# Reviewing a minibinder against a Barstar family protein

An arginine on a β-strand is the landmark of this site, lying close to hydrophobic side chains and to backbone available for strand pairing. The target was a Barstar family protein from Mycobacteriales, possibly a single domain of it, and the binder was an 85-residue minibinder. All structures and effects described here came from computation, and none from experiment.

Target sequence: MSALRARLQDTGYVVRDVRAAKMTTVAGVFDEFAAALQFPFYFGENKDAFDECLADLDDFVGLAFGYVVMVRDAELLLAAEPQQRVWFFDAMDCAARVWAARPTPIAFRVVLQGVPARIRQGFSGEDLPTLRLPS

Starting binder: MTTIRDVLREFAADDVDEAPRLFQNGDDGRWYLEGFGRTEEGQVLVVHTPVDEDSGEPHAGFFIFLNDDPDDVDDADFAAIRARR

Backbone model:
């Protein structure tokens, strides 16, 4: 793990940790991200303000080739509000889209640590439907 | 457009399959592409990106799953992951 982090930082990525044990609720997500990504004191602690801050990371933690949010103990993420997990991943996807759309695209990546067995359990592999993928 | 292979390269990982696989996540009902990679240190990365179910286009969001213990996945386990493809 430390070699991966060091490699990303050496490349010019800003790498920040968030602790899913502190993010079992949406309010916890706001607090932990605000601390890790240095959201401004006027952060309104609502989903719209959260999205706006994620689009302004260069103002808070500086301009980088990419931003990497490392979620520790990720199986605890929103464990008290599991219906909000869809919102969380949508918010991350939306942030990535904003950064990718810049004239010089910037990476926004989310790393989830500690969930390997559950990833495998959600996939059978034998009955995958076929979808058309544009090339 | 950023691909799973591009993301694996950002994390200094070589992919273990030339083509990502589509799957439907049972928890949210959404379609994802799944790819696998391995770093020089032996860490296995599983990368998911959501896809538009009508067009099949990947989104910009990439979710990288890491095992906390690199010894949990050995070469035989990695070969089994490839064989699912």
């Amino acid at each position: 793990m430390s070699a991966l982090r060091a490699r990303l930082q050496d490349t010019g990525y800003v790498v920040r940790d968030v602790r899913a044990a502190k993010m079992t609720t949406v309010a916890g997500v706001f607090d932990e991200f605000a601390a890790a990504l240095q959201f401004p004191f006027y952060f309104g602690e609502n989903k719209d303000a959260f999205d706006e801050c994620l689009a302004d990371l260069d103002d808070f933690v500086g301009l980088a080739f990419g931003y990497v949010v490392m979620v520790r103990d990720a199986e605890l993420l929103l464990a008290a509000e599991p219906q909000q997990r869809v919102w969380f991943f949508d918010a991350m996807d939306c942030a990535a889209r904003v950064w990718a759309a810049r004239p010089t695209p910037i990476a926004f990546r989310v790393v989830l640590q500690g969930v390997p067995a559950r990833i495998r359990q959600g996939f059978s592999g034998e009955d995958l439907p076929t979808l058309r993928l544009p090339s | 457009m950023t691909t799973i292979r591009d993301v694996l390269r950002e994390f200094a990982a070589d992919d273990v399959d030339e083509a990502p696989r589509l799957f439907q996540n049972g928890d949210d009902g959404r379609w994802y592409l799944e790819g696998f990679g391995r770093t020089e240190e032996g860490q296995v990365l599983v990368v998911h990106t959501p896809v538009d179910e009508d067009s099949g286009e990947p989104h910009a969001g990439f979710f990288i799953f890491l095992n906390d213990d690199p010894d949990d996945v050995d070469d035989a386990d990695f070969a089994a992951i490839r064989a699912r493809r």

That arginine, target R109, formed a salt bridge with binder E10 and lay against binder V7, F11, F62 and I64. The binder's fourth strand paired with the target backbone from V110 to G114. Each variant was made from, and compared with, the parent sequence, meaning the best design up to that point.

## E34->D + V46->D

Binder E34, on the second strand, grazed target F123, while V46, on the third, had no lasting target contact. Under these substitutions, the predicted interface became far weaker, and the variant was dropped. No reliable pose emerged. Aspartate is poorly suited to β-strands, so the pair may have unsettled the binder's sheet.

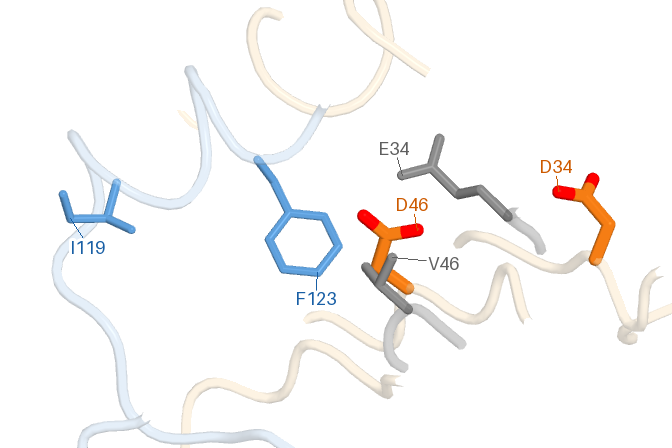
V46->D and E34->D near target I119 and F123, with old side chains in gray, new ones in orange and target residues in blue. Throughout, dashed lines are the polar contacts of just the one model drawn; some don't hold up in repeat predictions, and the text doesn't count them.

## E10->R + L66->I

Binder E10, in the first helix, hydrogen-bonded to target Y13 besides pairing with R109. Binder L66 rested on target M1, V111 and Q113, with backbone hydrogen bonds to L112 and G114. This combination tended to worsen predicted binding greatly and was rejected. The complex could not be placed with confidence. Putting a positive charge opposite target R109 was a plausible cause, though it was not tested alone.

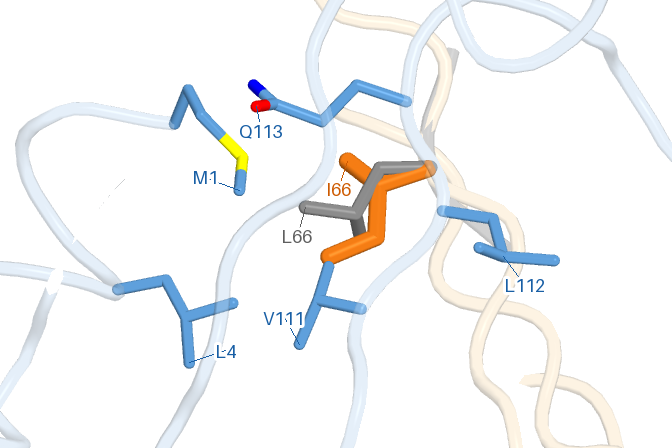
L66->I among target M1, L4, V111, L112 and Q113.

## E10->M + L66->N

The same binder residues changed: the acidic partner of target R109 and the leucine on target V111. The modelled hold was far looser than the parent's, and the variant was discarded. Again there was no dependable pose. Methionine cannot form a salt bridge and asparagine is a polar substitute for leucine, so either could have contributed.

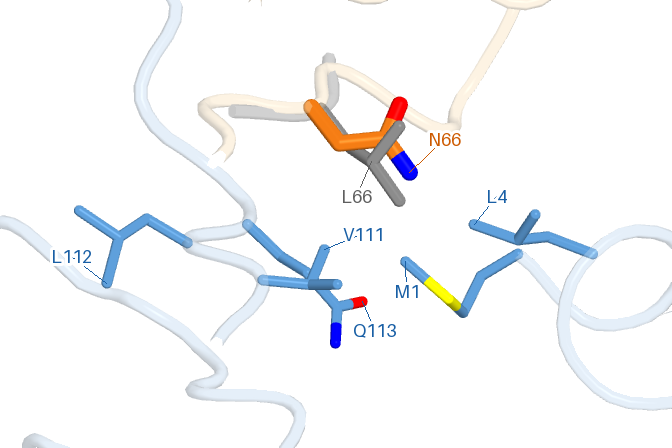
L66->N beside target M1, L4, V111, L112 and Q113.

## D27->E + P50->M

Binder D27 sat in a loop without a consistent partner, and P50, on the third strand, just reached target D93. With these substitutions, the predicted interface became stronger, and both entered the parent sequence.

M50 packed against target D93, while E27 still had no regular contact. The pose shifted, and binder L22 and W31 lost contacts with target L133 and L131, respectively. Replacing proline may have regularized the strand and added reach, but neither substitution was isolated.

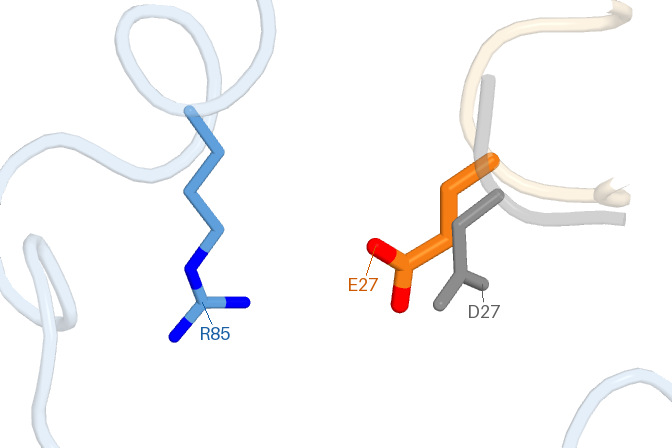
D27->E shown with target R85.

## F65->Y + N67->Y

On the binder's fourth strand, F65 lay against target L112 and V115, and N67 brushed V115, P116 and A117. The pair tended to improve predicted binding, and this variant became the parent sequence.

Y65 kept the old contacts and added target R120. Y67 hydrogen-bonded to the backbone of target V115 and packed on A117. As the pose shifted, binder F11 reached target V68, and binder F23 and N25 engaged target Q121. Tyrosine offers both a ring and a hydroxyl, which probably suited this partly nonpolar, partly polar surface.

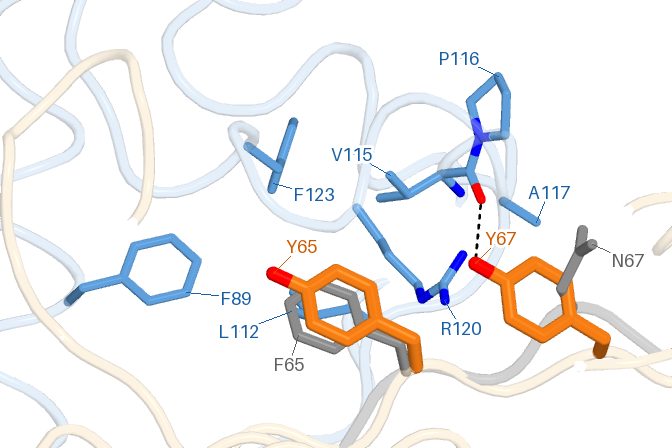
F65->Y and N67->Y with target residues including L112, V115, A117 and R120.

## D74->P + R82->Y

Neither binder D74, in a loop, nor R82, in the second helix, regularly touched the target. The substitutions left the predicted hold about as it was and were not kept. The new residues also stayed off the target. Binder D77 lost its salt bridge to target R120, apparently at little cost.

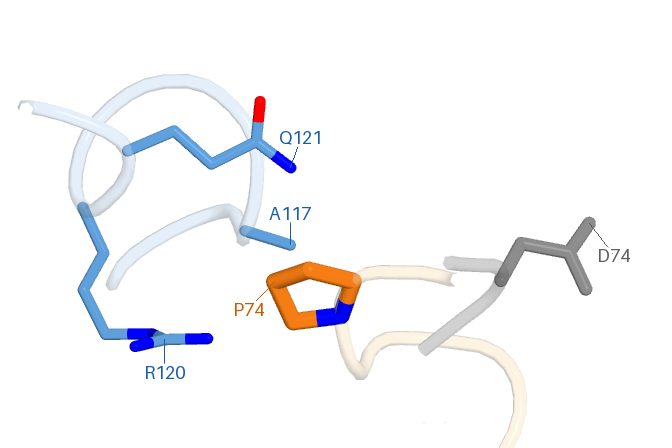
D74->P near target A117, R120 and Q121, with the old binder superimposed on the new pose.

## Y32->R + E41->D

Binder Y32 had no stable target contact, whereas E41, in a loop, formed a salt bridge with target R7. Under this pair, the computed interface became much weaker, so the parent stood.

D41 only skimmed target A3, and R32 found no partner. The binder moved, gaining contacts around target F89, D90 and D93 but losing those of its F23 and N25 with target Q121 and S124. Aspartate may have been too short to reach R7, or R32 may have disturbed the binder's sheet.

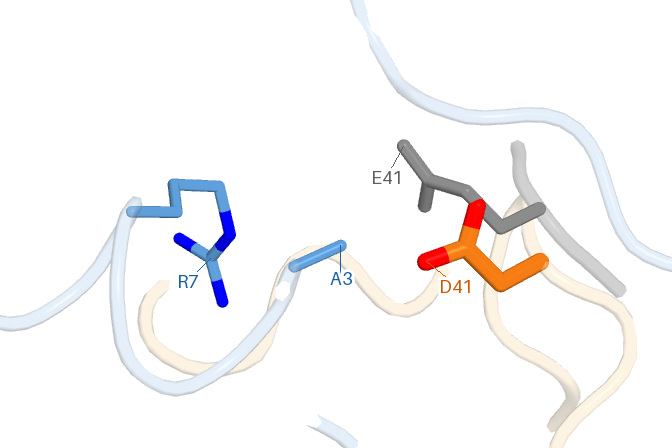
E41->D beside target A3 and R7.

## Q24->R + D74->P

Binder Q24, on the first strand, and D74 both lacked a persistent partner. These substitutions tended to leave predicted binding alone and were not adopted. This time P74 packed against target A117 and Q121, while R24 grazed L128. Binder Y67 gained a hydrogen bond to target R120, but binder N25 lost its bonds to Q121 and S124, so the changes may have cancelled.

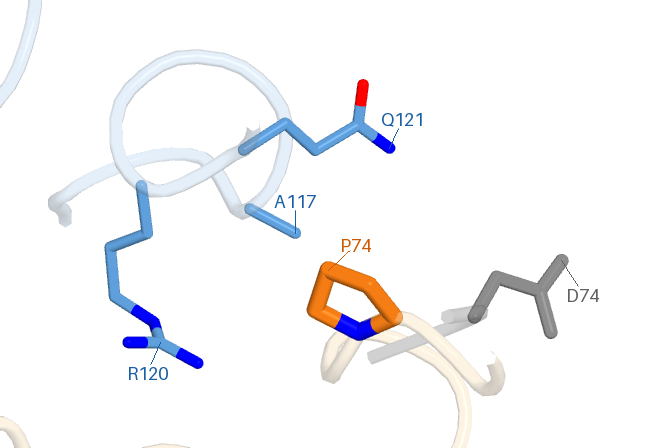
D74->P next to target A117, R120 and Q121.

## E27->D + H59->Y

In the parent, binder E27 touched target G125 and sat near the like charge of D127. Binder H59 packed against target D93 and hydrogen-bonded to it. The modelled hold was essentially unchanged, and the parent was retained.

D27 nestled against target G122 and F123 and hydrogen-bonded to F123 and S124. Y59 kept the packing on D93 without the hydrogen bond, and binder N25, M50 and D77 also lost contacts. Gains and losses seemed to balance.

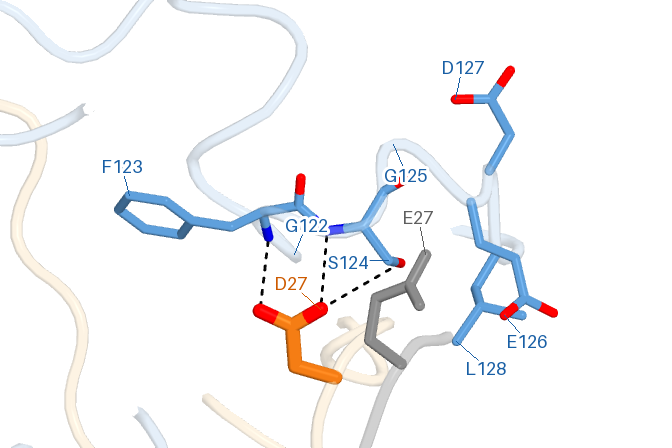
E27->D along the target segment from G122 to L128.

## F23->Y + F62->D

Binder F23 rested on target Q121, and F62, on the fourth strand, on target R109. With this pair, the predicted interface became far weaker, and the variant was set aside.

Y23 still lay on Q121, and D62 formed a salt bridge with R109, so the contacts alone did not explain the drop. An aromatic face against the arginine may have been worth more than another charge pair, although the added hydroxyl at position 23 could also have mattered.

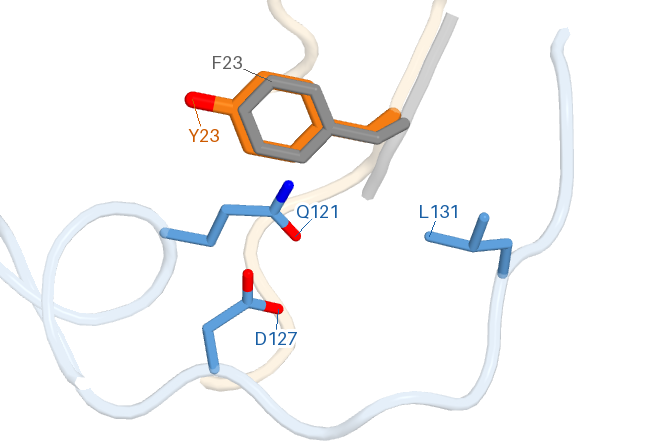
F23->Y with target Q121, D127 and L131.

## V7->Y + E34->D

Binder V7 packed against target R109, and E34 now formed a salt bridge with target R120 and a hydrogen bond with Q121. The combination tended to worsen predicted binding sharply and was rejected.

Y7 made only glancing contact with R109. D34 kept the salt bridge but lost Q121, while binder N25 and H48 also lost contacts in that region. Both variants containing E34->D fared badly, suggesting that glutamate's length mattered, though each carried another substitution.

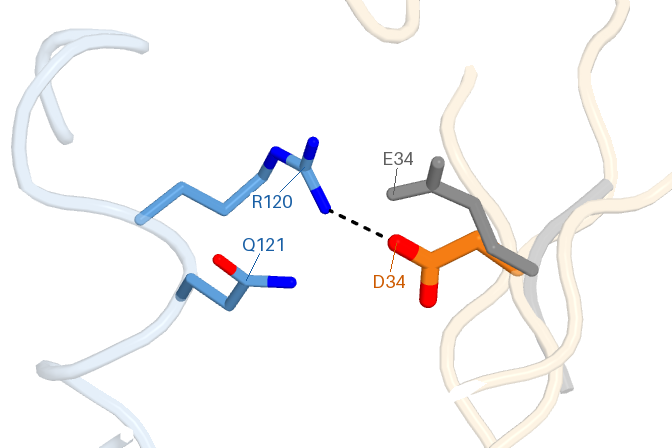
E34->D facing target R120 and Q121.

## R30->E + L66->R

Binder R30 formed a salt bridge with target D90, and L66 covered target M1, L4, V111 and Q113. These substitutions left the predicted hold looser and were not carried forward.

E30 had no regular partner. R66 kept the backbone bond to target L112 and hydrogen-bonded to S2 and Q113, but gave up M1, L4 and V111. The new polar contacts probably could not repay the lost charge pair and hydrophobic packing.

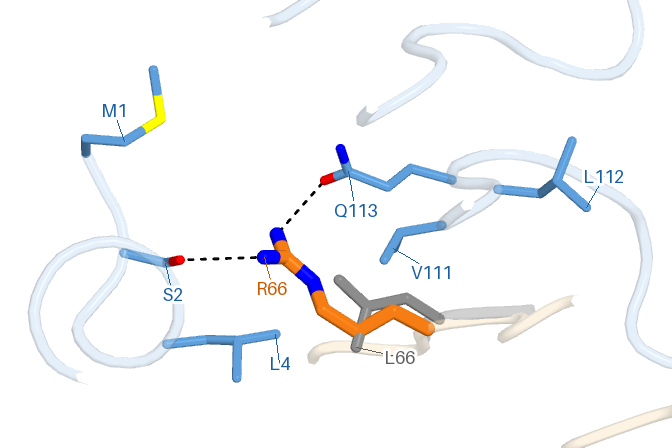
L66->R among target M1, S2, L4, V111, L112 and Q113.

## F11->R + E27->D

Binder F11 sat among target L4, L8, V68, R109 and V111, while E27 touched target G125. Under this pair, the modelled interface became much weaker, and the variant was dropped.

Neither new residue held a target contact. The pose shifted, and binder E10 and A12 lost contacts with target Y13 and R7, respectively. Since E27->D had been tolerated alongside H59->Y, the likelier cause was replacing phenylalanine with a charged residue at a largely hydrophobic patch.

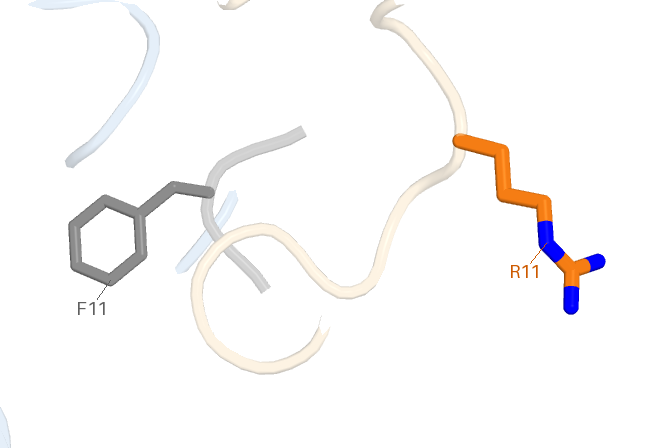
F11->R with the old binder overlaid on the new pose, and no target residue near enough to be drawn.

## N25->G + L66->I

Binder N25 hydrogen-bonded to target S124 and the backbone of Q121, and L66 lay on the patch around target V111. This pair tended to leave predicted binding alone, so the parent stayed.

G25 only brushed Q121. I66 kept leucine's contacts except target L4, and binder F62 gained a backbone bond to target V110. The N25 bonds therefore looked dispensable. The tolerance of isoleucine also pointed to E10->R as the main problem in the earlier variant, although the parent had since changed.

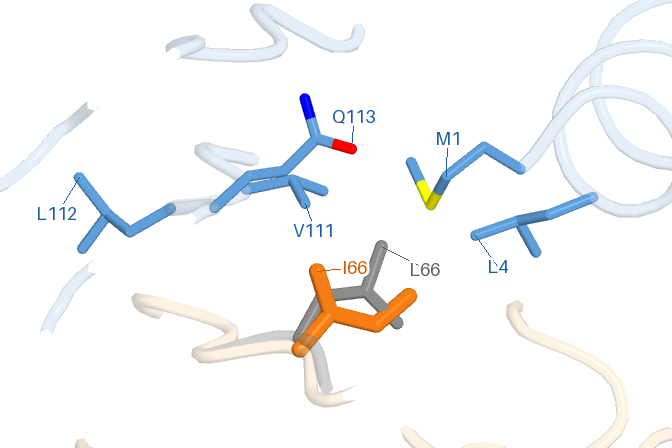
L66->I against target M1, L4, V111, L112 and Q113.

## F23->M + A60->V

Binder F23 contacted target Q121, and A60, in a loop, contacted target A96 and R97. The substitutions left the computed hold much as before and were not kept. M23 merely grazed target L128, and V60 kept alanine's partners. The ring at position 23 seemed replaceable, and extra bulk at position 60 brought no evident benefit.

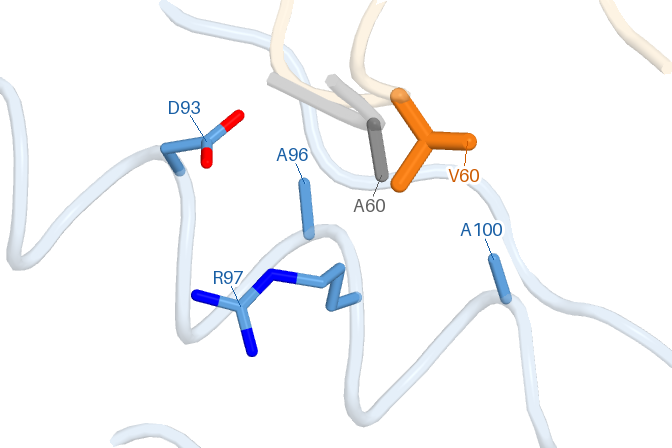
A60->V beside target D93, A96, R97 and A100.

## N25->D + F62->L

Binder N25 bonded to target Q121 and S124, and F62 packed against target R109. With these substitutions, the predicted interface became weaker, and the parent was retained.

D25 kept only the bond to S124, and L62 made slight contact with R109 and V110. Because glycine had been tolerated at position 25, losing the ring at position 62 was the likelier explanation, though a new negative charge at 25 could have contributed.

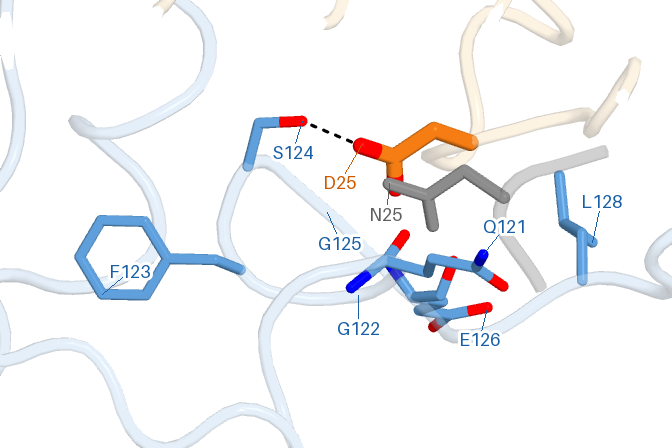
N25->D near the target loop, including Q121, S124 and E126.

## F63->P + L66->M

Binder F63 packed against target F89, M92 and V110, and L66 against the patch around target V111. The pair tended to worsen predicted binding severely and was discarded.

M66 kept most of leucine's contacts. P63 still touched F89 but traded M92 and V110 for L112 and S124 as the pose shifted. Proline lacks both an aromatic ring and a backbone NH, so it probably removed packing and distorted the pairing strand.

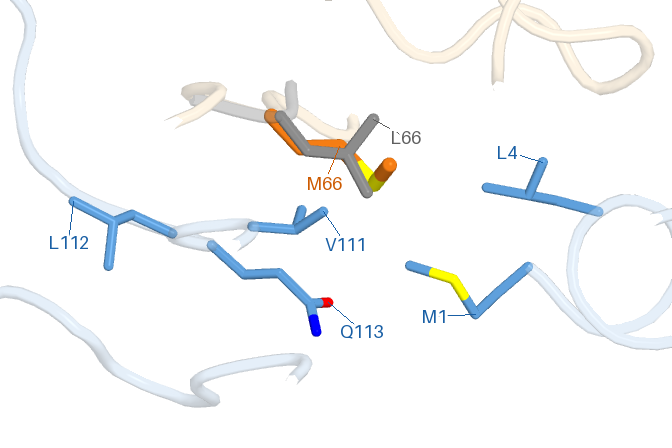
L66->M among target M1, L4, V111, L112 and Q113.

## F62->E + F63->D

Binder F62 lay on target R109, and F63 on target F89, M92 and V110. These substitutions left the predicted hold far looser than the parent's and were rejected. No trustworthy pose was found. Adjacent acids probably could not replace the aromatic packing, and may have repelled each other or target D93.

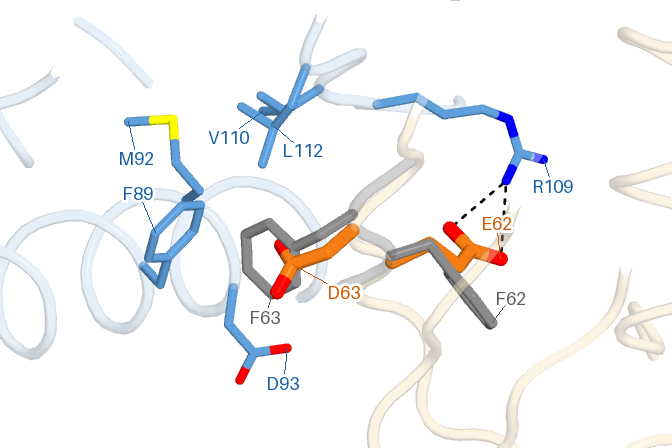
F63->D and F62->E with target F89, M92, D93, R109, V110 and L112.

## The resulting design

The best design carried D27->E + P50->M + F65->Y + N67->Y. It was predicted to bind better than the starting binder, and its interface was modelled with confidence.

Final binder: MTTIRDVLREFAADDVDEAPRLFQNGEDGRWYLEGFGRTEEGQVLVVHTMVDEDSGEPHAGFFIYLYDDPDDVDDADFAAIRARR

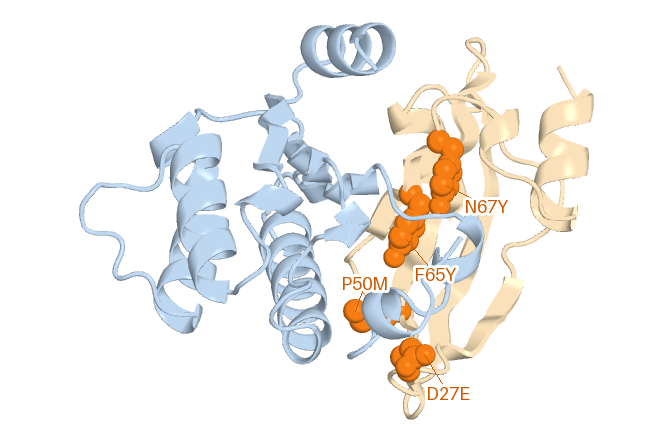
The whole final complex, with the target in pale blue, the binder in pale orange and side chains that differ from the start as orange spheres.

## What this target wants

The predictions favored a binder strand paired with target V110 and L112 and backed by hydrophobic side chains. Binder F11 covered the patch around target L4, L8 and V111, F63 met target F89 and M92, and I64 lay on R109 and V111. Leucine or isoleucine suited binder position 66. The favored additions were tyrosines at 65 and 67, facing target L112, V115, A117 and R120, and methionine at 50, finally against target F89. Because substitutions came in pairs, these individual preferences remained inferences.

At target R109, the predictions favored an acid at binder position 10, valine at 7 and an aromatic ring at 62. They also favored keeping binder E41 opposite target R7, E34 opposite R120 and Q121, and R30 opposite D90. Binder positions 24, 25, 27, 59, 60, 74 and 82 looked more permissive.

The changes to avoid, on these predictions, were charged residues at binder positions 11, 62 and 63, polar ones at 66, proline in the pairing strand, loss of the acid at 10, and shortening the glutamates at 34 and 41.